Mutating a nanobody against a cupin domain protein

The target is a cupin domain-containing protein from a Chloroflexota bacterium: MPSVRLSDLEPLELIAGVSARIASSENIMLSHVEFDEGCQVPEHRHPNEQCGIVISGRIRFTIAGEEHVVEAGDFFMIPPNEIHSAVAIDGPAVALDIFVPPRSDYLERRNQAFGG

The starting nanobody is: QVKLQESGGGLVQPGGSLRLSCASSVPLRGFDYLGWYRQAPGKQRELVAGISSGGSTDYADSVKGRFTISRDDAKNTVFLQMNSLTTEDTAVYYCNAVSYYPEAKVEYWGQGTQVTVSS

Backbone model:
Amino acid sequence: MPSVRLSDLEPLELIAGVSARIASSENIMLSHVEFDEGCQVPEHRHPNEQCGIVISGRIRFTIAGEEHVVEAGDFFMIPPNEIHSAVAIDGPAVALDIFVPPRSDYLERRNQAFGG
Amino acid sequence: QVKLQESGGGLVQPGGSLRLSCASSVPLRGFDYLGWYRQAPGKQRELVAGISSGGSTDYADSVKGRFTISRDDAKNTVFLQMNSLTTEDTAVYYCNAVSYYPEAKVEYWGQGTQVTVSS
């Protein structure tokens, strides 16, 4: 389908207080991520290149040990296999994450959560 | 910020009942495991009851048949129904939650609620 309504996607709970609605093509994954206030994705890495934009709120990324506060409207770039974490600060936050290639672990978790 | 808040503790006579509640600041479905632990004076904290995201429950032998763990996802609340209480059940009871993310396990703890069983 050439377009997808966000409301038609089931939210996947990534970790407590952080959920994502996922749409993926063969080569690119879009992940619309909602953070409750002060909730975080813990430190991790993945081979997928990640970039994106903060849609609302403020997110503090820690990338390669350095903190970057990204405001609504601003981009972020995370190289493949780079250790990173993210936390919503000063309220809830929303971001679009883009993964190349698609996160197979997210797809597996979605199948387990919603059947497949 | 994930926060867990226990309530429902207090003083009760032997043979009595209490219901503990644990309110979560976030939806329960984001946790992989929820549970109750307790710590009596001079003892280590021990598991009392747990419930998985799939609904499977687990109980310490000392409470089987007397305690029941349950969850209400609409209210973001976990419960511990405690029946047939004895003085051996006197402890601080803690709510615990676990979330897994690849390469990480994150645990959350409440502040605890005192249960005292005394005549």

The site centres on target residues Glu13 to Gly17 and Asp36 to His46, together with Arg103 and a helix carrying Asp105, Tyr106 and Arg109. Every structure and outcome here is computed, and none is measured. Numbering runs sequentially along each chain and follows no antibody scheme. Mutations are always in the nanobody, and each mutant is built on and compared with the baseline, the best design so far.

1. Gly30 makes a backbone hydrogen bond with target Ala16, Tyr101 lies among target Leu14, Ile15, Val41, Pro42 and His44, and Val106 touches target Ile15 and Pro42. Does Gly30His/Tyr101Ile/Val106Ile improve, impair or maintain binding? Result: It greatly impairs predicted binding. No reliable complex emerges, and the three effects cannot be separated.

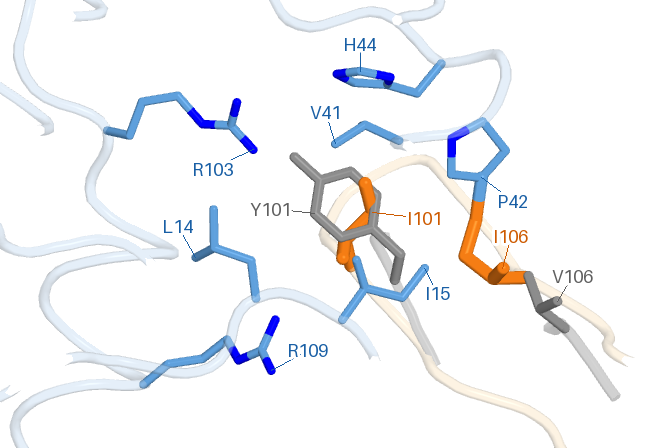
Tyr101Ile/Val106Ile near target Ile15, Pro42 and His44, with old side chains gray, new ones orange and target residues blue. Here and below, any dashes link polar atoms that lie close in one sampled model; the text goes by what most predictions agree on, which may be fewer bonds.

2. Gly30, in CDR1, meets target Ala16 through its backbone. What would you expect from Gly30Leu alone? Result: Expect much weaker binding. The nanobody's placement becomes uncertain, perhaps because the loop needs glycine's small size or backbone freedom.

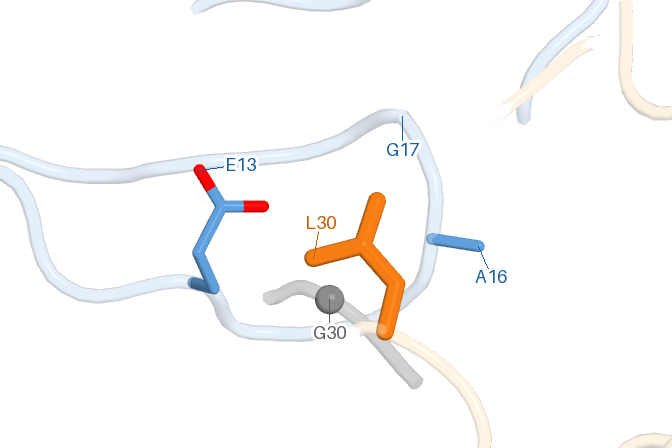
Gly30Leu near target Glu13, Ala16 and Gly17.

3. Arg29 forms a salt bridge with target Glu13, while Tyr100 grazes target Leu14 and Arg109, and Glu103 grazes target Arg45. Is Arg29Tyr/Tyr100Arg/Glu103Val neutral? Result: No, it is predicted to be very detrimental. No dependable binding mode remains. Losing the salt bridge is one possible cause.

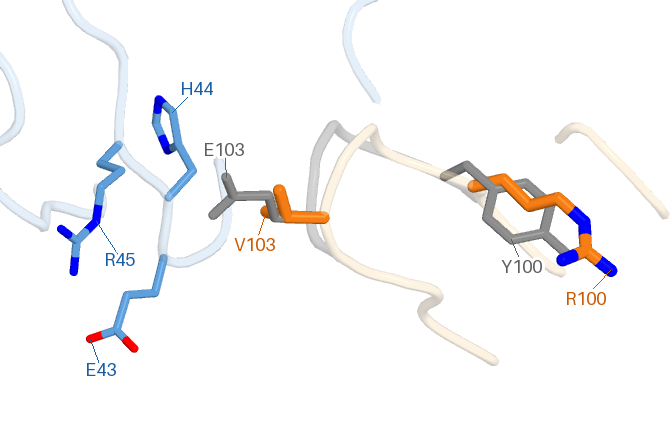
Tyr100Arg/Glu103Val overlaid on the baseline pose, near target Glu43, His44 and Arg45.

4. Arg29 both rests against target Glu13 and pairs with its charge. Would Arg29Lys be a gain or a loss? Result: A predicted loss. Lys29 still touches that glutamate, but the salt bridge is gone. Positive charge alone seems insufficient without arginine's reach and forked hydrogen-bonding tip.

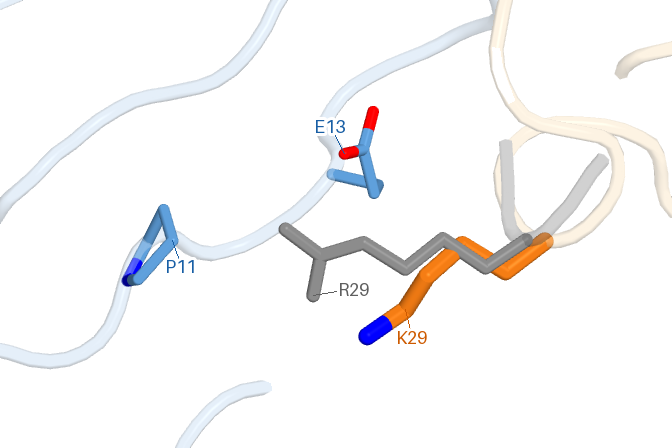
Arg29Lys near target Pro11 and Glu13.

5. Ser99, in CDR3, touches target Ile15 and hydrogen-bonds to the backbone of target Ala16. Could Ser99Phe boost binding? Result: No, predicted binding falls sharply. The mutant has no trustworthy placement. Phenylalanine lacks the hydroxyl and is probably too bulky here.

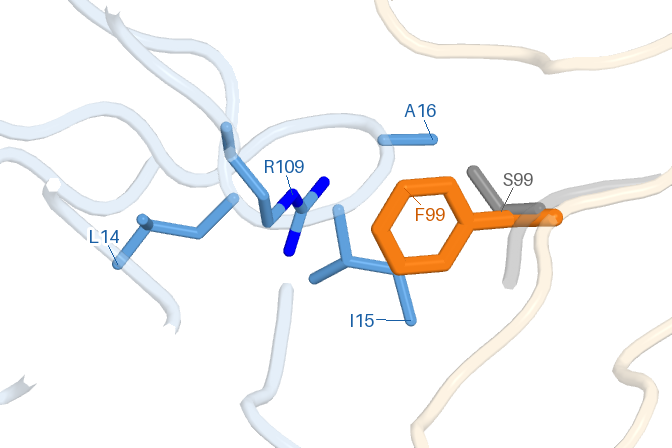
Ser99Phe overlaid on the baseline pose, near target Leu14, Ile15 and Ala16.

6. Val98 has no lasting target contact, Tyr100 brushes target Leu14 and Arg109, and Glu103 brushes target Arg45. Any benefit from Val98Ile/Tyr100Arg/Glu103Asp? Result: Yes, a predicted benefit, and this becomes the baseline. Arg100 only skims target Leu14 and Ile15, while Ile98 and Asp103 make no steady contact, so the contacts do not explain the gain.

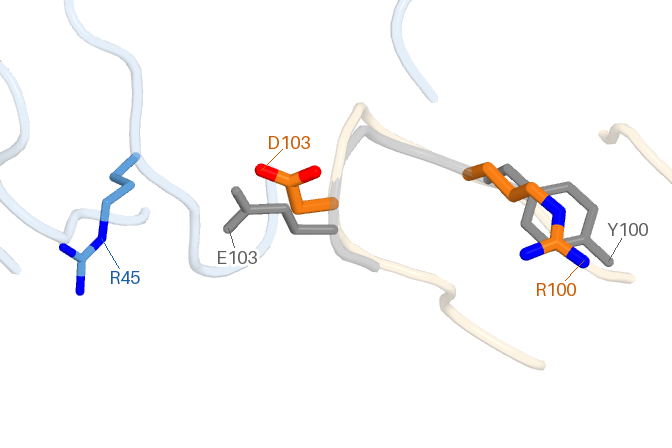
Tyr100Arg/Glu103Asp near target Arg45.

7. Phe31 rests on target Ala16, and Arg100 skims target Leu14 and Ile15. Tyr101, besides its broad packing, hydrogen-bonds to target Arg103 and Tyr106. Does Phe31Met/Arg100His/Tyr101Met improve, impair or maintain binding? Result: It severely impairs predicted binding. No convincing complex forms. Flexible methionines may replace the aromatic rings poorly, though no single mutation can be blamed.

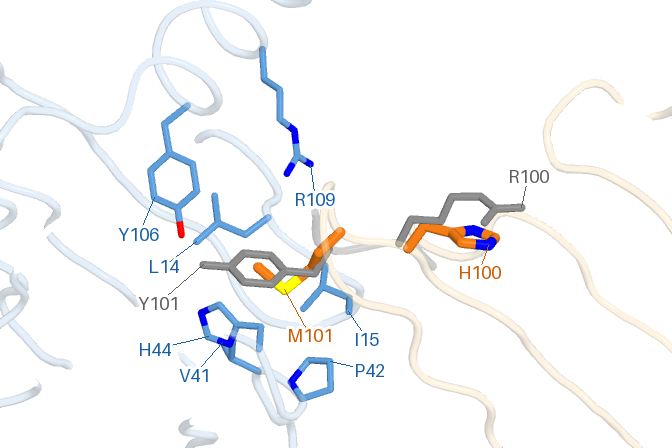
Arg100His/Tyr101Met near target Leu14, Ile15, His44 and Tyr106.

8. Tyr33 makes no steady target contact, Arg100 lies at the interface's edge, and Ala104 touches target Pro42. What would you expect from Tyr33Gly/Arg100Tyr/Ala104Gly? Result: Expect far weaker binding. The docking is unreliable, possibly because two new glycines loosen the loops.

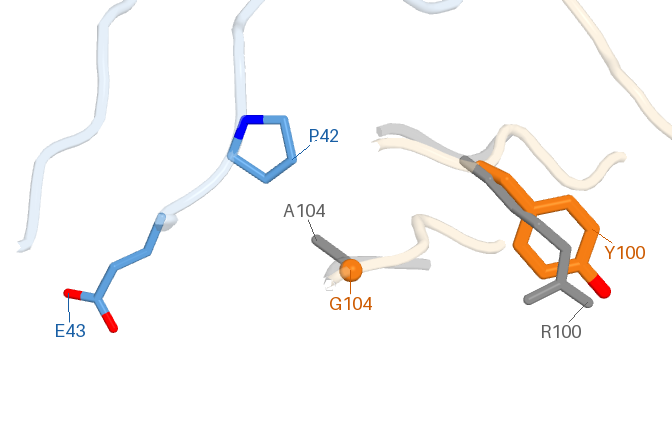
Arg100Tyr/Ala104Gly near target Pro42 and Glu43.

9. Gly30 still pairs backbone to backbone with target Ala16. Is Gly30Tyr neutral? Result: No, the predicted harm is large. As with leucine, no clear binding mode survives, suggesting that an aromatic side chain suits this spot no better than an aliphatic one.

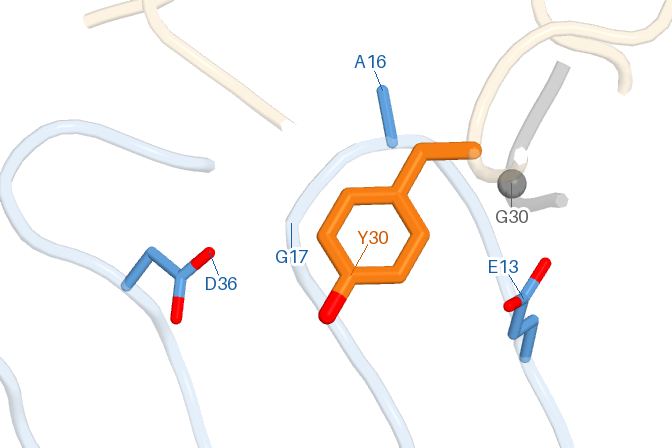
Gly30Tyr near target Glu13, Ala16, Gly17 and Asp36.

10. Ser99 sits against target Ile15 and bonds to the backbone of target Ala16. Would Ser99Val be a gain or a loss? Result: A large predicted loss. The complex is left uncertain. Since compact valine fails as phenylalanine does, the hydroxyl probably matters, although branching could also crowd the site.

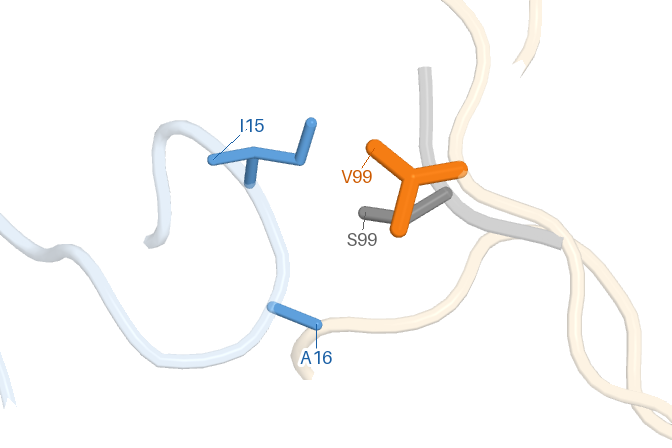
Ser99Val overlaid on the baseline pose, near target Ile15 and Ala16.

11. Ala104 leans on target Pro42. Could Ala104Pro boost binding? Result: No, computed binding drops steeply. No credible arrangement is found. Proline restricts the backbone and removes its amide hydrogen, which may distort CDR3.

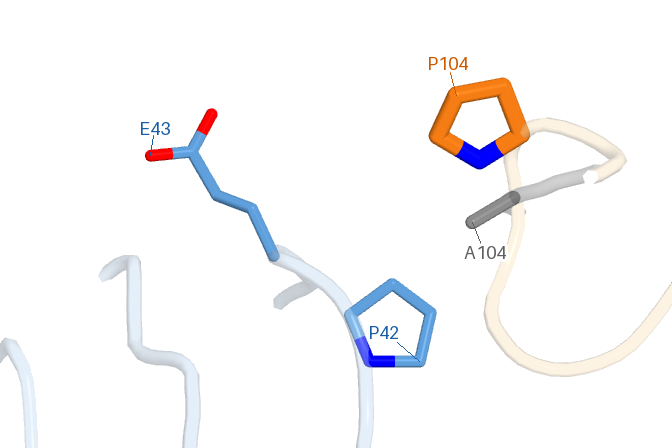
Ala104Pro overlaid on the baseline pose, near target Pro42 and Glu43.

12. Ala104 has only a methyl side chain to offer target Pro42. Any benefit from Ala104Val? Result: Yes, a predicted benefit, and it joins the baseline. Val104 touches the same proline, probably covering more of its nonpolar ring while preserving the loop's shape.

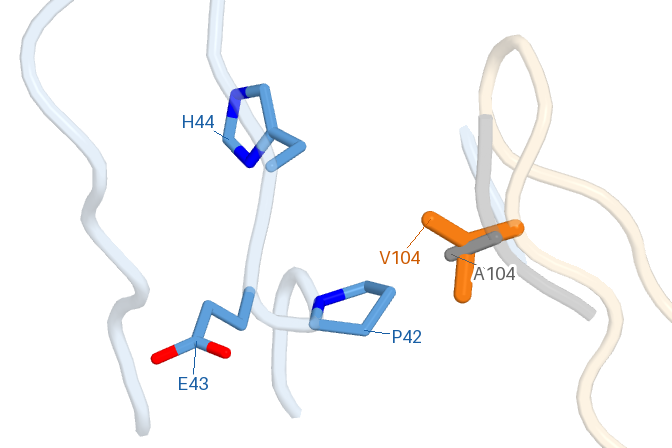
Ala104Val near target Pro42, Glu43 and His44.

13. Pro102 hardly reaches target Arg103 and Asp105. Does Pro102Met improve, impair or maintain binding? Result: It improves predicted binding and is carried forward. Met102 lies against target His44. Its long, flexible side chain plausibly suits that ring, and freeing the backbone from proline may also help.

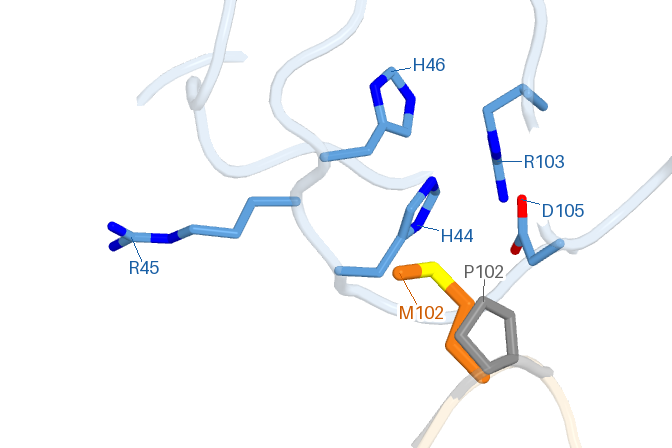
Pro102Met near target His44, His46, Arg103 and Asp105.

14. Leu34 and Ser52 have no consistent target contact, while Val104 rests on target Pro42. What would you expect from Leu34Met/Ser52Thr/Val104Ile? Result: Expect roughly unchanged binding, so the baseline stays. Ile104 reaches target His44 as well as Pro42, but in this combination the added contact brings no evident advantage.

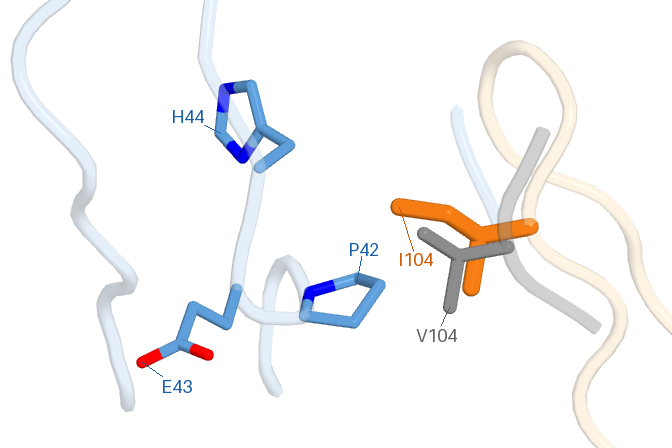
Val104Ile near target Pro42, Glu43 and His44.

15. Arg100 lightly brushes target Leu14, Ile15 and Arg109. Is the reversion Arg100Tyr neutral? Result: Yes, it is predicted to be about neutral, and the baseline keeps arginine. Tyr100 also just grazes target Leu14 and Ile15. This suggests that the gain in mutant 6 and the loss in mutant 8 owe more to their other mutations.

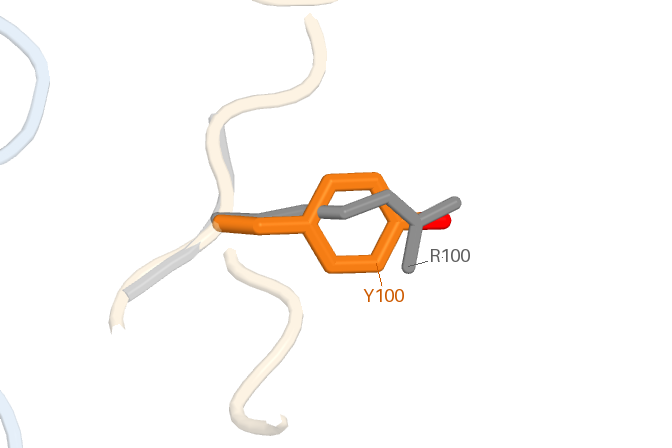
Arg100Tyr, with no target residue close enough to draw.

16. Gly30 holds its backbone bond with target Ala16. Would Gly30Gln be a gain or a loss? Result: A heavy predicted loss. Gln30 hydrogen-bonds to the target backbone at Ala16 and Gln40 and touches target Cys39. However, nanobody Val26 loses its packing against target Ala16 and Gly17, as does nanobody Arg29 against target Glu13. The new contacts apparently come at the cost of displacing CDR1.

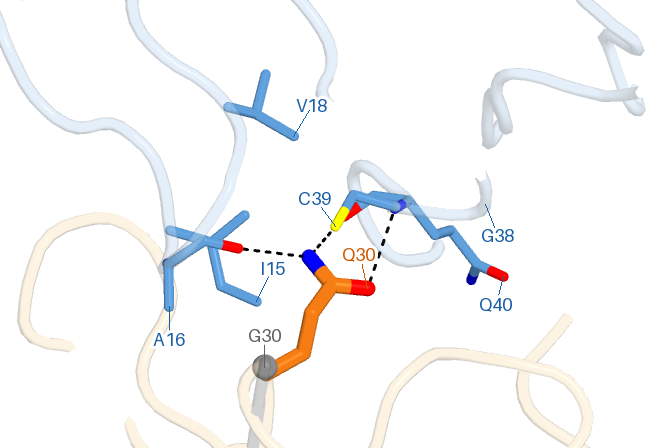
Gly30Gln, with the baseline overlaid on the new pose, near target Ala16, Cys39 and Gln40.

The best design is mutant 13, which carries Val98Ile/Tyr100Arg/Pro102Met/Glu103Asp/Ala104Val and is predicted to bind far better than the start: QVKLQESGGGLVQPGGSLRLSCASSVPLRGFDYLGWYRQAPGKQRELVAGISSGGSTDYADSVKGRFTISRDDAKNTVFLQMNSLTTEDTAVYYCNAISRYMDVKVEYWGQGTQVTVSS

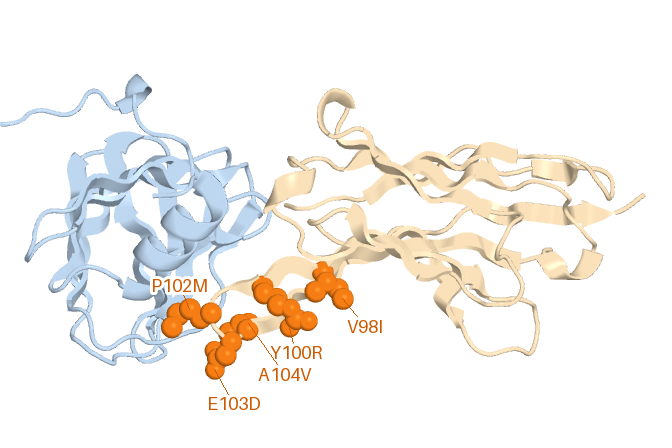
The final complex, with the target pale blue, the nanobody pale orange and side chains that differ from the start as orange spheres.

What does this target want from a binder? The predictions favor a close fit to target Glu13 through Ala16: on the nanobody, arginine at 29 for the salt bridge, glycine at 30 for the backbone pairing, and serine at 99 for its small hydrogen-bonding side chain. Nanobody Phe31, Tyr101 and Val106 supply packing, with Tyr101 also bonding to target Arg103 and Tyr106, although none of the three is tested alone.

The predicted gains that trace to single mutations lie in CDR3, with nonpolar valine at 104 against target Pro42 and methionine at 102 against target His44. Nanobody position 100 accepts arginine or tyrosine. The predictions argue against adding a side chain at 30, using lysine at 29, placing a hydrophobic residue at 99 or putting proline at 104.